Mutational analysis of a minibinder against a type III secretion system chaperone

The binding site on this type III secretion system chaperone from Myxococcota posed a problem of mixed chemistry. Hydrophobic side chains lay among acidic and basic ones across helices, strands and loops, so a binder had to cover nonpolar surface while accommodating charges of both signs.

Target sequence: MEEVVDHQARVAQFLEQFGRERNLSLPTLSAEGVGSIQRGSAVVSIHVLADRGVLLLLSRLAAAPQLDAAKATRLLTASFIETGDAAFALHPQTGDLYLRILRGLEGLDYAEFEDIVHSIAKTADAWDDKLKLELGDPAEPK

Starting binder sequence: SLEARIRRQAQRIVVAQFALPPRPGARLRYLARKYLGGDPDSPFEPASEEQQELATGFMGRAARLVAEWLDRLIERMFQRLLRAAQ

The predicted pose of the binder on its target:
Amino acid sequence: MEEVVDHQARVAQFLEQFGRERNLSLPTLSAEGVGSIQRGSAVVSIHVLADRGVLLLLSRLAAAPQLDAAKATRLLTASFIETGDAAFALHPQTGDLYLRILRGLEGLDYAEFEDIVHSIAKTADAWDDKLKLELGDPAEPK
Amino acid sequence: SLEARIRRQAQRIVVAQFALPPRPGARLRYLARKYLGGDPDSPFEPASEEQQELATGFMGRAARLVAEWLDRLIERMFQRLLRAAQ
Repeated sequence: MEEVVDHQARVAQFLEQFGRERNLSLPTLSAEGVGSIQRGSAVVSIHVLADRGVLLLLSRLAAAPQLDAAKATRLLTASFIETGDAAFALHPQTGDLYLRILRGLEGLDYAEFEDIVHSIAKTADAWDDKLKLELGDPAEPK
Repeated sequence: SLEARIRRQAQRIVVAQFALPPRPGARLRYLARKYLGGDPDSPFEPASEEQQELATGFMGRAARLVAEWLDRLIERMFQRLLRAAQ
């Protein structure tokens, strides 16, 4: 008998605790295991890929920004230290710019969940202004 | 079944590269936020209903690409393990 861990239920409990600690009543996960939360201008989606044992956090920063080599290098360089646990990523078909965190669900506890949600949300909110200064404003995703 | 067990093992191997053991940094940062008060920056809020719909629709499609990539990695590892078990 494999473990009886329900990853979606566990992450739902983490998200409820996250809200409770901040005096928020957050919406629960969808039937597909998707949650969301806002910090300032940033919206973070939480995807429980339960059958794969993976948690995926995403925040879209820009719709198909115009990137030359210098701007792409700046984003890669920023991902070395300025994005914390997250990394910049481009959607391979649309070109939209995301911050992304990918983590295994096995062994994930609440403190680590809270830390990565806090980290990506804070980073995404902060980069709204930085993107306008660093990349210009080819599109307004937020 | 044997196939199901081998597939679960393949998943564990693939996902292990994303495993996050509890680290003092993560717990310490959490305790600091909890013990010393909130972050002075913008507070968290519930996402609006419109933003929730975007998360399940638009961003869910982006998440599906990651899921499909993981499925390919798991399938490759499953086939390697299956061959080794024979």

All structures and outcomes were computed, and none was measured experimentally. The binder was an 86-residue protein with three helices. Each design was made from, and compared with, the best sequence up to that point, called the parent sequence.

Design 1. The mutation p.Phe58Asp replaced a ring in binder helix 3 that rested against target Arg60. According to the prediction, it made the binder better at holding the target. Asp58 formed a salt bridge with Arg60, suggesting that this strand arginine was better served by an opposite charge than by an aromatic surface. The design became the parent sequence.

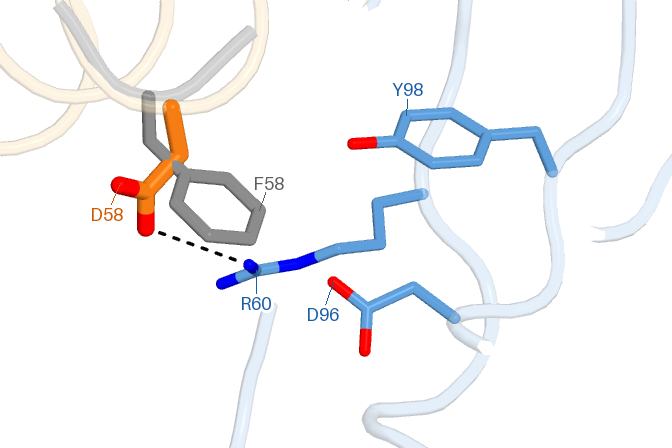
Close-up of p.Phe58Asp with target Arg60, Asp96 and Tyr98, showing the old side chain in gray, the new one in orange and target residues in blue. Dashes in these pictures mark polar contacts in a single prediction; some don't hold up in repeat predictions, and the text doesn't count them.

Design 2. The mutation p.Leu20Ala shortened a binder loop residue that had no persistent target contact. In simulations of the complex, the variant was predicted to bind about as favorably as the parent sequence. Ala20 lay against target Arg103, but a methyl group probably buried too little surface to matter. Leucine was retained.

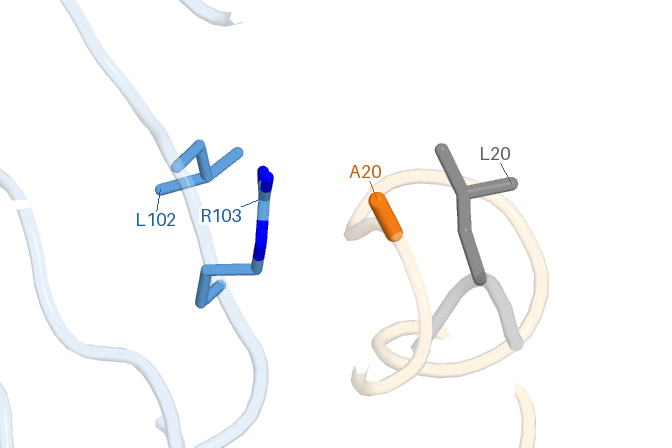
Close-up of p.Leu20Ala with target Leu102 and Arg103.

Design 3. In binder helix 2, p.Lys34Arg replaced a lysine that formed a salt bridge with target Glu21. The predicted result was an essentially unchanged binder. Arg34 preserved the bridge and added some packing against Glu21, so either positive side chain appeared adequate. Lysine was retained.

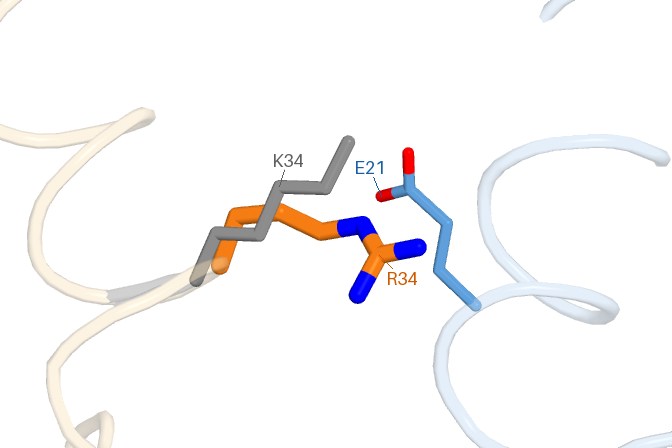
Close-up of p.Lys34Arg with target Glu21.

Design 4. Two binder loop mutations, p.Phe44Asp and p.Ala47Leu, were combined. Phe44 had nestled among target Phe18, Arg22, Ile37, Arg39, His118 and Ala121, while Ala47 touched target Ser36 and Ile37. According to the prediction, the pair made the binder worse at holding the target. Asp44 formed salt bridges with both arginines but no longer reached His118 or Ala121, and Leu47 extended to target Gln38 and Val43. Ion pairs may have been a poor exchange for a buried ring, although the mutations were not separated.

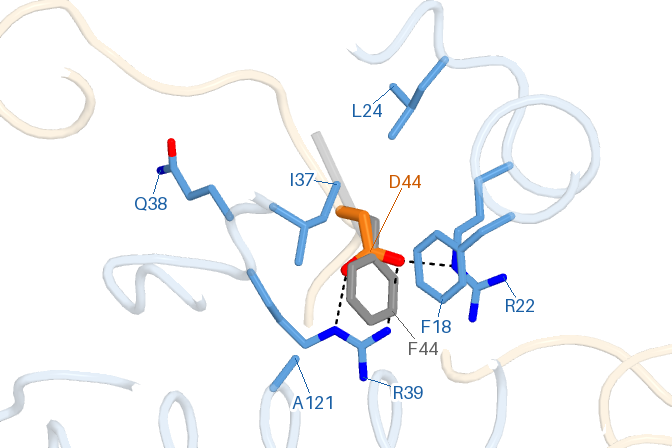
Close-up of p.Phe44Asp with target Phe18, Arg22, Leu24, Ile37, Gln38, Arg39 and Ala121.

Design 5. The mutation p.Ala47Gly removed the binder methyl group that lay against target Ser36 and Ile37. In simulations, the variant was predicted to bind far less favorably than the parent sequence. Gly47 only grazed those residues, and elsewhere binder Asp39 and Ser42 lost their bonds to target Lys122 and Asp125, respectively. Glycine probably both left a gap and loosened the loop.

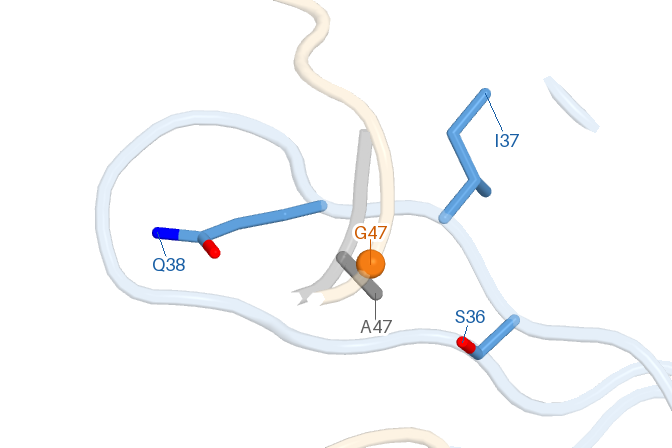
Close-up of p.Ala47Gly with target Ser36, Ile37 and Gln38.

Design 6. Binder helix 3 received p.Ala55Leu and p.Met59Ser. Ala55 had only skimmed the target strands, whereas Met59 packed against target Ser45, Arg60 and Tyr98. Together the mutations made for a worse predicted binder. Leu55 reached target Ser36, Val43 and Ser45, but Ser59 made only marginal contact, and binder Ala47 lost its packing. Removal of the methionine, crowding by the leucine, or both could have been responsible.

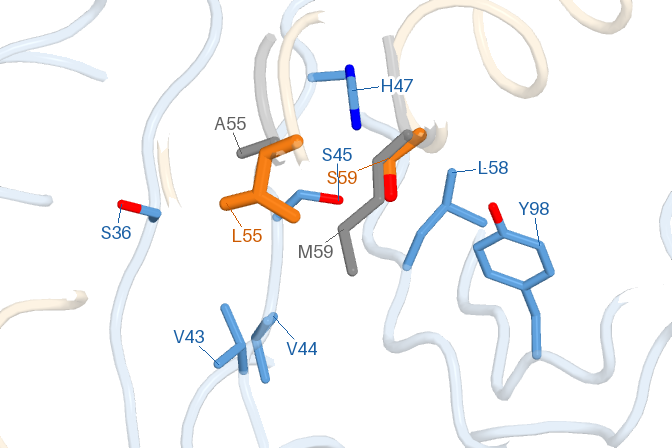
Close-up of p.Met59Ser and p.Ala55Leu with target Ser36, Val43, Val44, Ser45, His47, Leu58 and Tyr98.

Design 7. Further along binder helix 3, p.Ile74Tyr replaced a side chain resting on target Arg52. According to the prediction, the binder became no better or worse at holding the target. Tyr74 kept the packing and hydrogen-bonded to the Arg52 backbone, while binder Ala67 lost contact with target Leu49. The gain and loss may have cancelled, and isoleucine was retained.

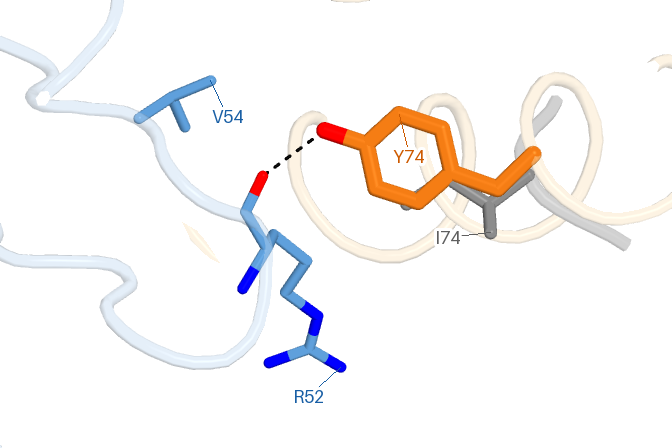
Close-up of p.Ile74Tyr with target Arg52 and Val54.

Design 8. The mutation p.Tyr30Arg altered a residue of binder helix 2 that hydrogen-bonded to target Glu21 and packed against Glu21, Tyr110, Ala111 and Glu114. In the modelled complex, the variant was predicted to bind less favorably than the parent sequence. Arg30 formed salt bridges with both glutamates but gave up Tyr110 and Ala111. Even in these acidic surroundings, charge pairing apparently did not compensate for losing the tyrosine's fit.

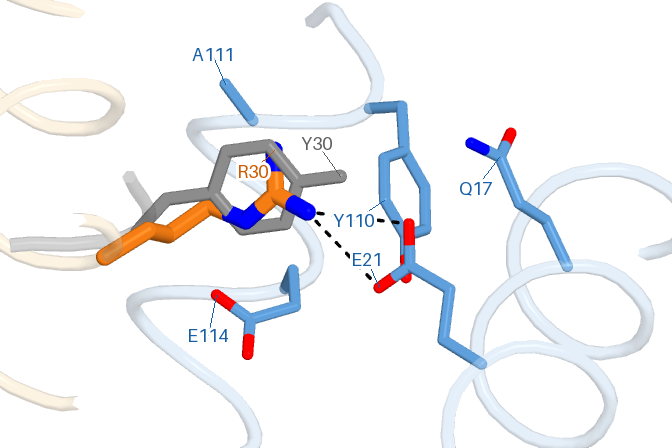
Close-up of p.Tyr30Arg with target Gln17, Glu21, Tyr110, Ala111 and Glu114.

Design 9. The mutations p.Gln17Arg, in binder helix 1, and p.Pro40Asp, in a binder loop, replaced residues with no persistent target contact. They made for a better predicted binder. Arg17 remained unengaged, whereas Asp40 formed salt bridges with target Arg39 and Lys122 and a hydrogen bond with His118. Neighboring binder Asp39 gave up its own bridge to Arg39. The added carboxylate in this basic patch was the likelier cause, though neither mutation was tested alone. The design became the parent sequence, carrying both mutations with p.Phe58Asp.

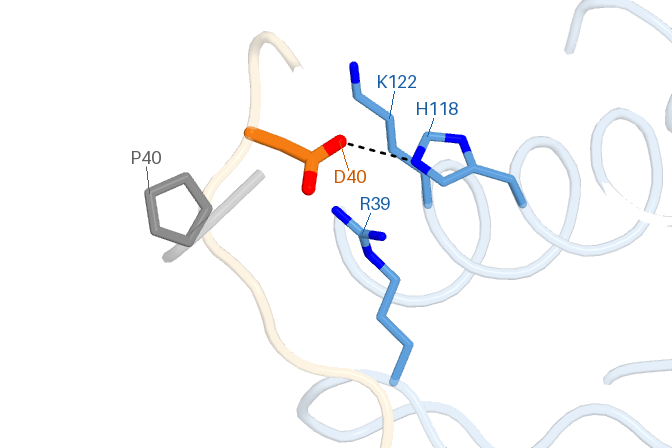
Close-up of p.Pro40Asp with target Arg39, His118 and Lys122, with the old binder laid onto the new pose.

Design 10. The mutation p.Glu3Leu in binder helix 1 was combined with p.Pro43Gly in the loop. Glu3 had no persistent contact, and Pro43 formed a backbone hydrogen bond with target Gly40. According to the prediction, the pair left the binder's hold on the target about the same. Leu3 stayed unengaged, and Gly43 kept the backbone bond, which needs no side chain. Binder Asp40 lost its salt bridge with target Arg39 while Asp41 gained one with target Arg22, a possibly even exchange. Neither mutation was kept.

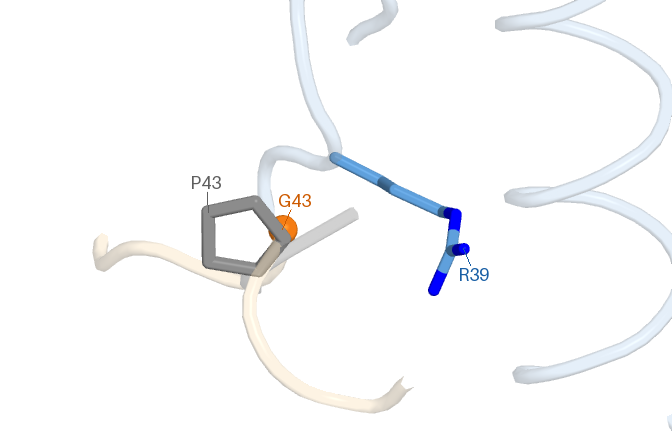
Close-up of p.Pro43Gly with target Arg39.

Design 11. Here p.Pro43Gly was made alone, again at the residue whose backbone bonded to target Gly40. In simulations, the variant was predicted to bind less favorably than the parent sequence. That bond survived, but binder Leu20 and Pro22, in another loop, lost contacts around target Asp85, Leu102 and Arg103. Greater flexibility may have contributed, but the local contacts did not explain the difference from design 10.

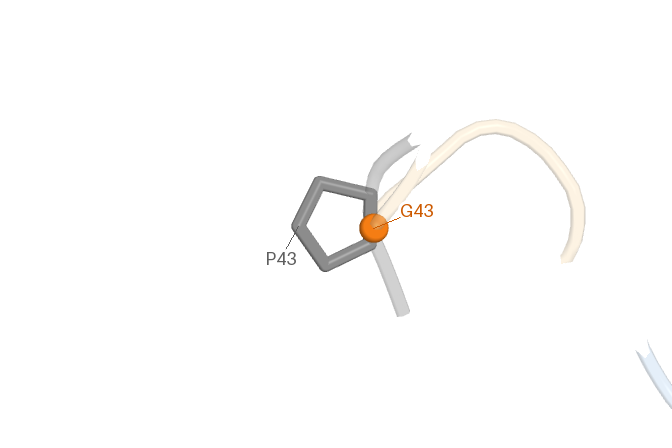
Close-up of p.Pro43Gly, with no target residue near enough to be drawn.

Design 12. The mutation p.Pro43Gly was next paired with p.Phe18His in binder helix 1. Pro43 provided the backbone bond to target Gly40, and binder Phe18 only brushed target Leu102. The predicted result was an essentially unchanged binder. Both contacts persisted. Binder Arg23 gained a salt bridge with target Asp115, perhaps offsetting packing lost at target Arg103. The cost of glycine was thus inconsistent between designs, and neither mutation was kept.

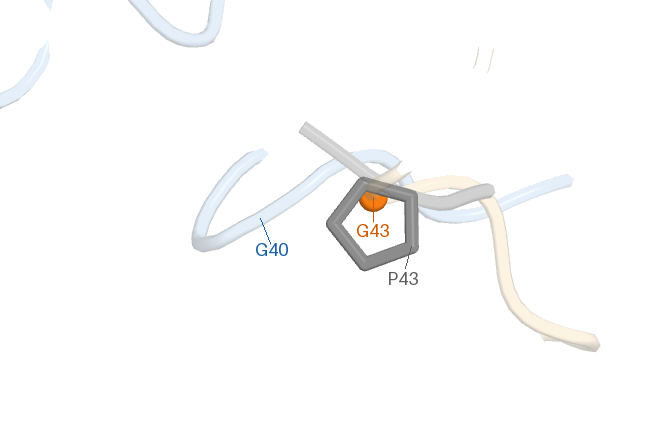
Close-up of p.Pro43Gly with target Gly40.

Design 13. The mutations p.Tyr30Phe and p.Ala47Asn changed the binder tyrosine that hydrogen-bonded to target Glu21 and the alanine resting on target Ser36 and Ile37. According to the prediction, they made the binder far worse at holding the target. Phe30 still packed against target Tyr110, Ala111 and Glu114, but both it and binder Lys34 lost their bonds to Glu21. Asn47 hydrogen-bonded to Ser36 but lost contact with Ile37. The missing hydroxyl and the larger, polar residue at 47 were both plausible causes and could not be distinguished.

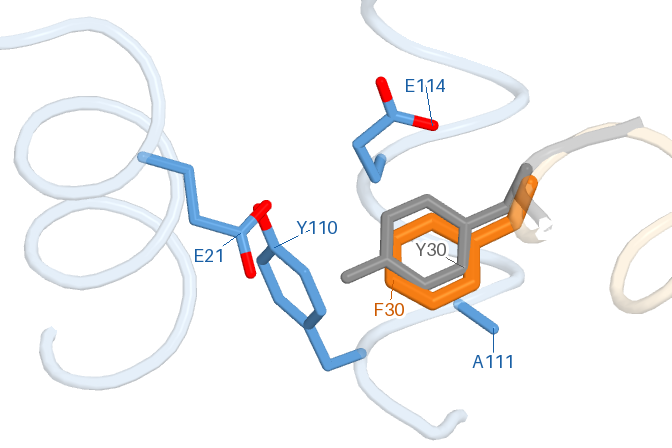
Close-up of p.Tyr30Phe with target Glu21, Tyr110, Ala111 and Glu114.

Design 14. The mutation p.Phe18His was made alone, at the binder ring that brushed target Leu102. The computed binding of the variant was about as favorable as that of the parent sequence. His18 made equally slight contact, suggesting that this position contributed little in this pose. Phenylalanine was retained.

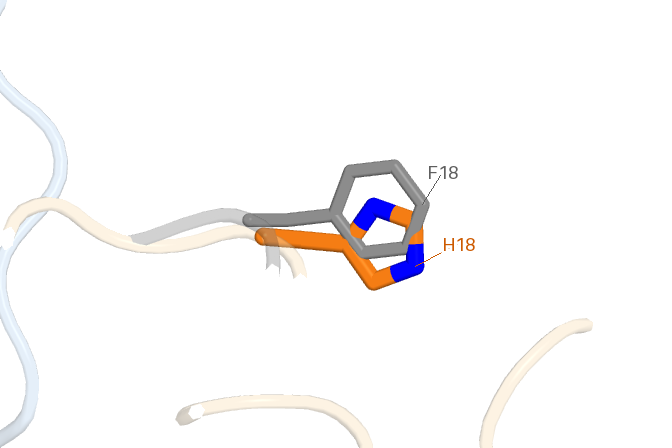
Close-up of p.Phe18His, with no target residue near enough to be drawn.

Design 15. The mutation p.Phe44Gln was combined with p.Ala67Asp in binder helix 3. Phe44 had filled the pocket around target Phe18 and Ile37, and Ala67 lay against target Leu49 and Arg52. The pair made for a worse predicted binder. Gln44 hydrogen-bonded to target Arg22 and touched Arg39 but abandoned the hydrophobic residues, while Asp67 kept its packing and added a salt bridge with Arg52. As in design 4, loss of the ring was the likely cause, although it was not isolated.

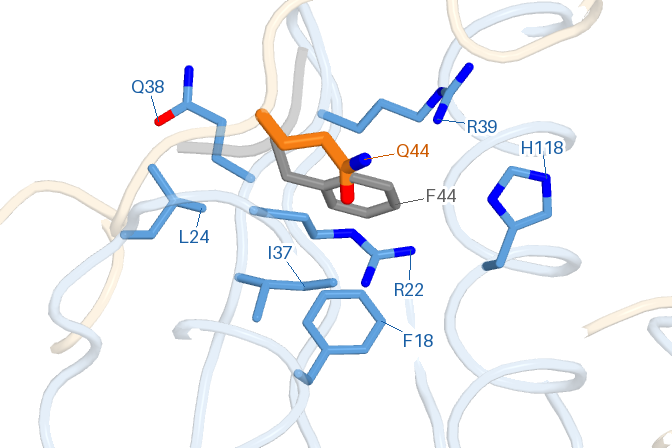
Close-up of p.Phe44Gln with target Phe18, Arg22, Leu24, Ile37, Gln38, Arg39 and His118.

Design 16. The mutation p.Pro43Val replaced the binder proline whose backbone bonded to target Gly40. According to the prediction, the binder became no better or worse at holding the target. Val43 preserved the bond and added packing against target Arg39. The position appeared to act mainly through its backbone, and proline was retained.

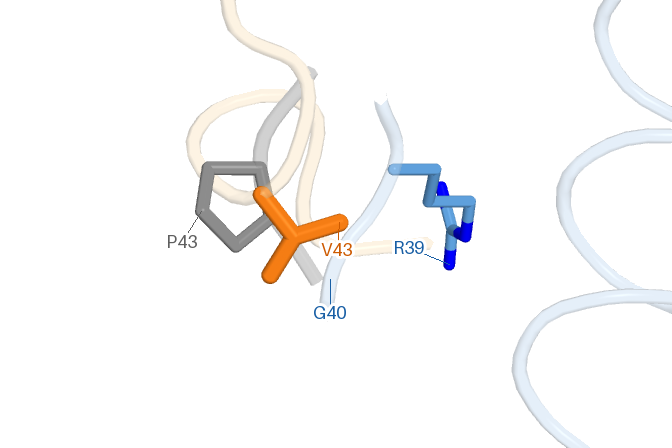
Close-up of p.Pro43Val with target Arg39 and Gly40.

Design 17. The mutation p.Arg23Lys altered a binder loop residue that formed a salt bridge with target Asp85 and met target Glu112 through packing and a backbone hydrogen bond. In simulations, the variant was predicted to bind less favorably than the parent sequence. Lys23 only grazed Glu112, and binder Leu20 and Pro22 also lost contacts. Charge alone was apparently insufficient, perhaps because the loop depended on arginine's longer reach and broader hydrogen-bonding group.

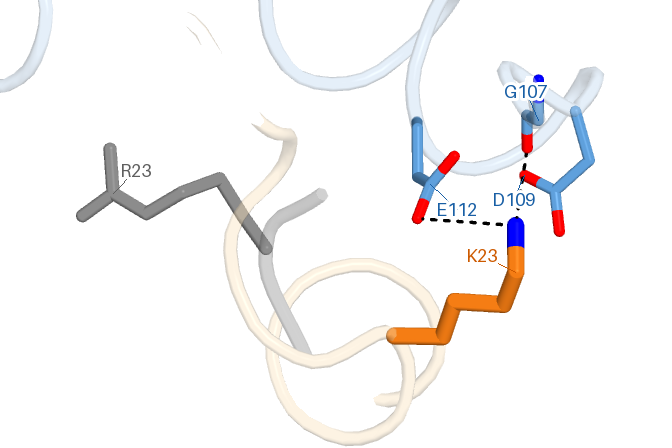
Close-up of p.Arg23Lys with target Gly107, Asp109 and Glu112, with the old binder laid onto the new pose.

Design 18. The mutations p.Arg12Met and p.Ala19Pro were combined. Arg12, in binder helix 1, had formed a salt bridge with target Glu106, and the loop residue Ala19 rested on target Leu102 and Arg103. The pair made for a worse predicted binder. Met12 had no persistent contact, and Pro19 touched only Arg103. Binder Phe18 gained packing, but Leu20 lost its contacts, including a backbone hydrogen bond with Leu102. The lost charge, a loop distorted by proline, or both may have been responsible.

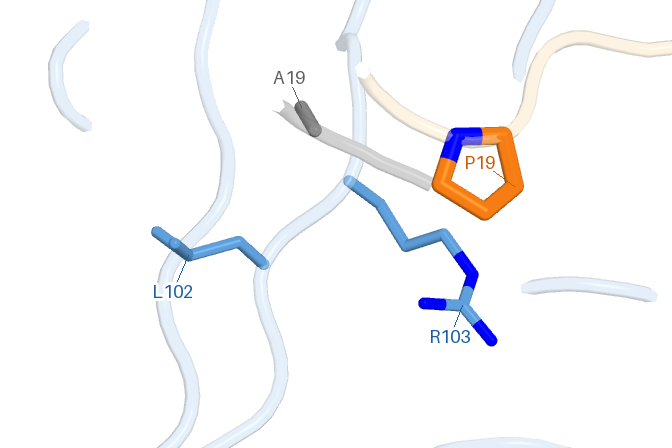
Close-up of p.Ala19Pro with target Leu102 and Arg103, with the old binder laid onto the new pose.

Design 9 was the best overall, carrying p.Gln17Arg, p.Pro40Asp and p.Phe58Asp. It was predicted to bind far better than the starting design, and its interface was modelled with confidence.

Final binder sequence: SLEARIRRQAQRIVVARFALPPRPGARLRYLARKYLGGDDDSPFEPASEEQQELATGDMGRAARLVAEWLDRLIERMFQRLLRAAQ

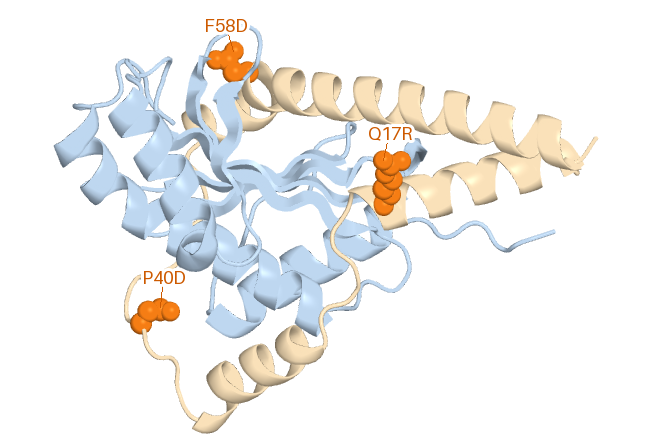
The whole final complex, with the target in pale blue, the binder in pale orange and side chains that differ from the start as orange spheres.

Overall, the predictions favored a binder that paired with the target's charges while preserving its close packing. Acidic side chains were favored at binder position 58, facing target Arg60, and probably at 40, facing target Arg39, His118 and Lys122. On the acidic side of the site, the predictions favored arginine at binder position 23, near target Asp85 and Glu112, and accepted lysine or arginine at 34, opposite target Glu21.

The packing appeared to rest on binder Phe44 in the pocket around target Phe18 and Ile37, Tyr30 with its hydroxyl on target Glu21, and the small Ala47 against target Ser36 and Ile37. Binder Met59, Arg12 and Ala19 also seemed worth preserving, although they, like Phe44, were changed only in combination. Binder positions 18, 20 and 74 tolerated the substitutions tried, and 43 accepted valine. The predictions argued against glycine at 47 and, less consistently, at 43, against lysine at 23, and against trading a well-packed ring at 30 or 44 for a charged or polar side chain, even one that formed new salt bridges.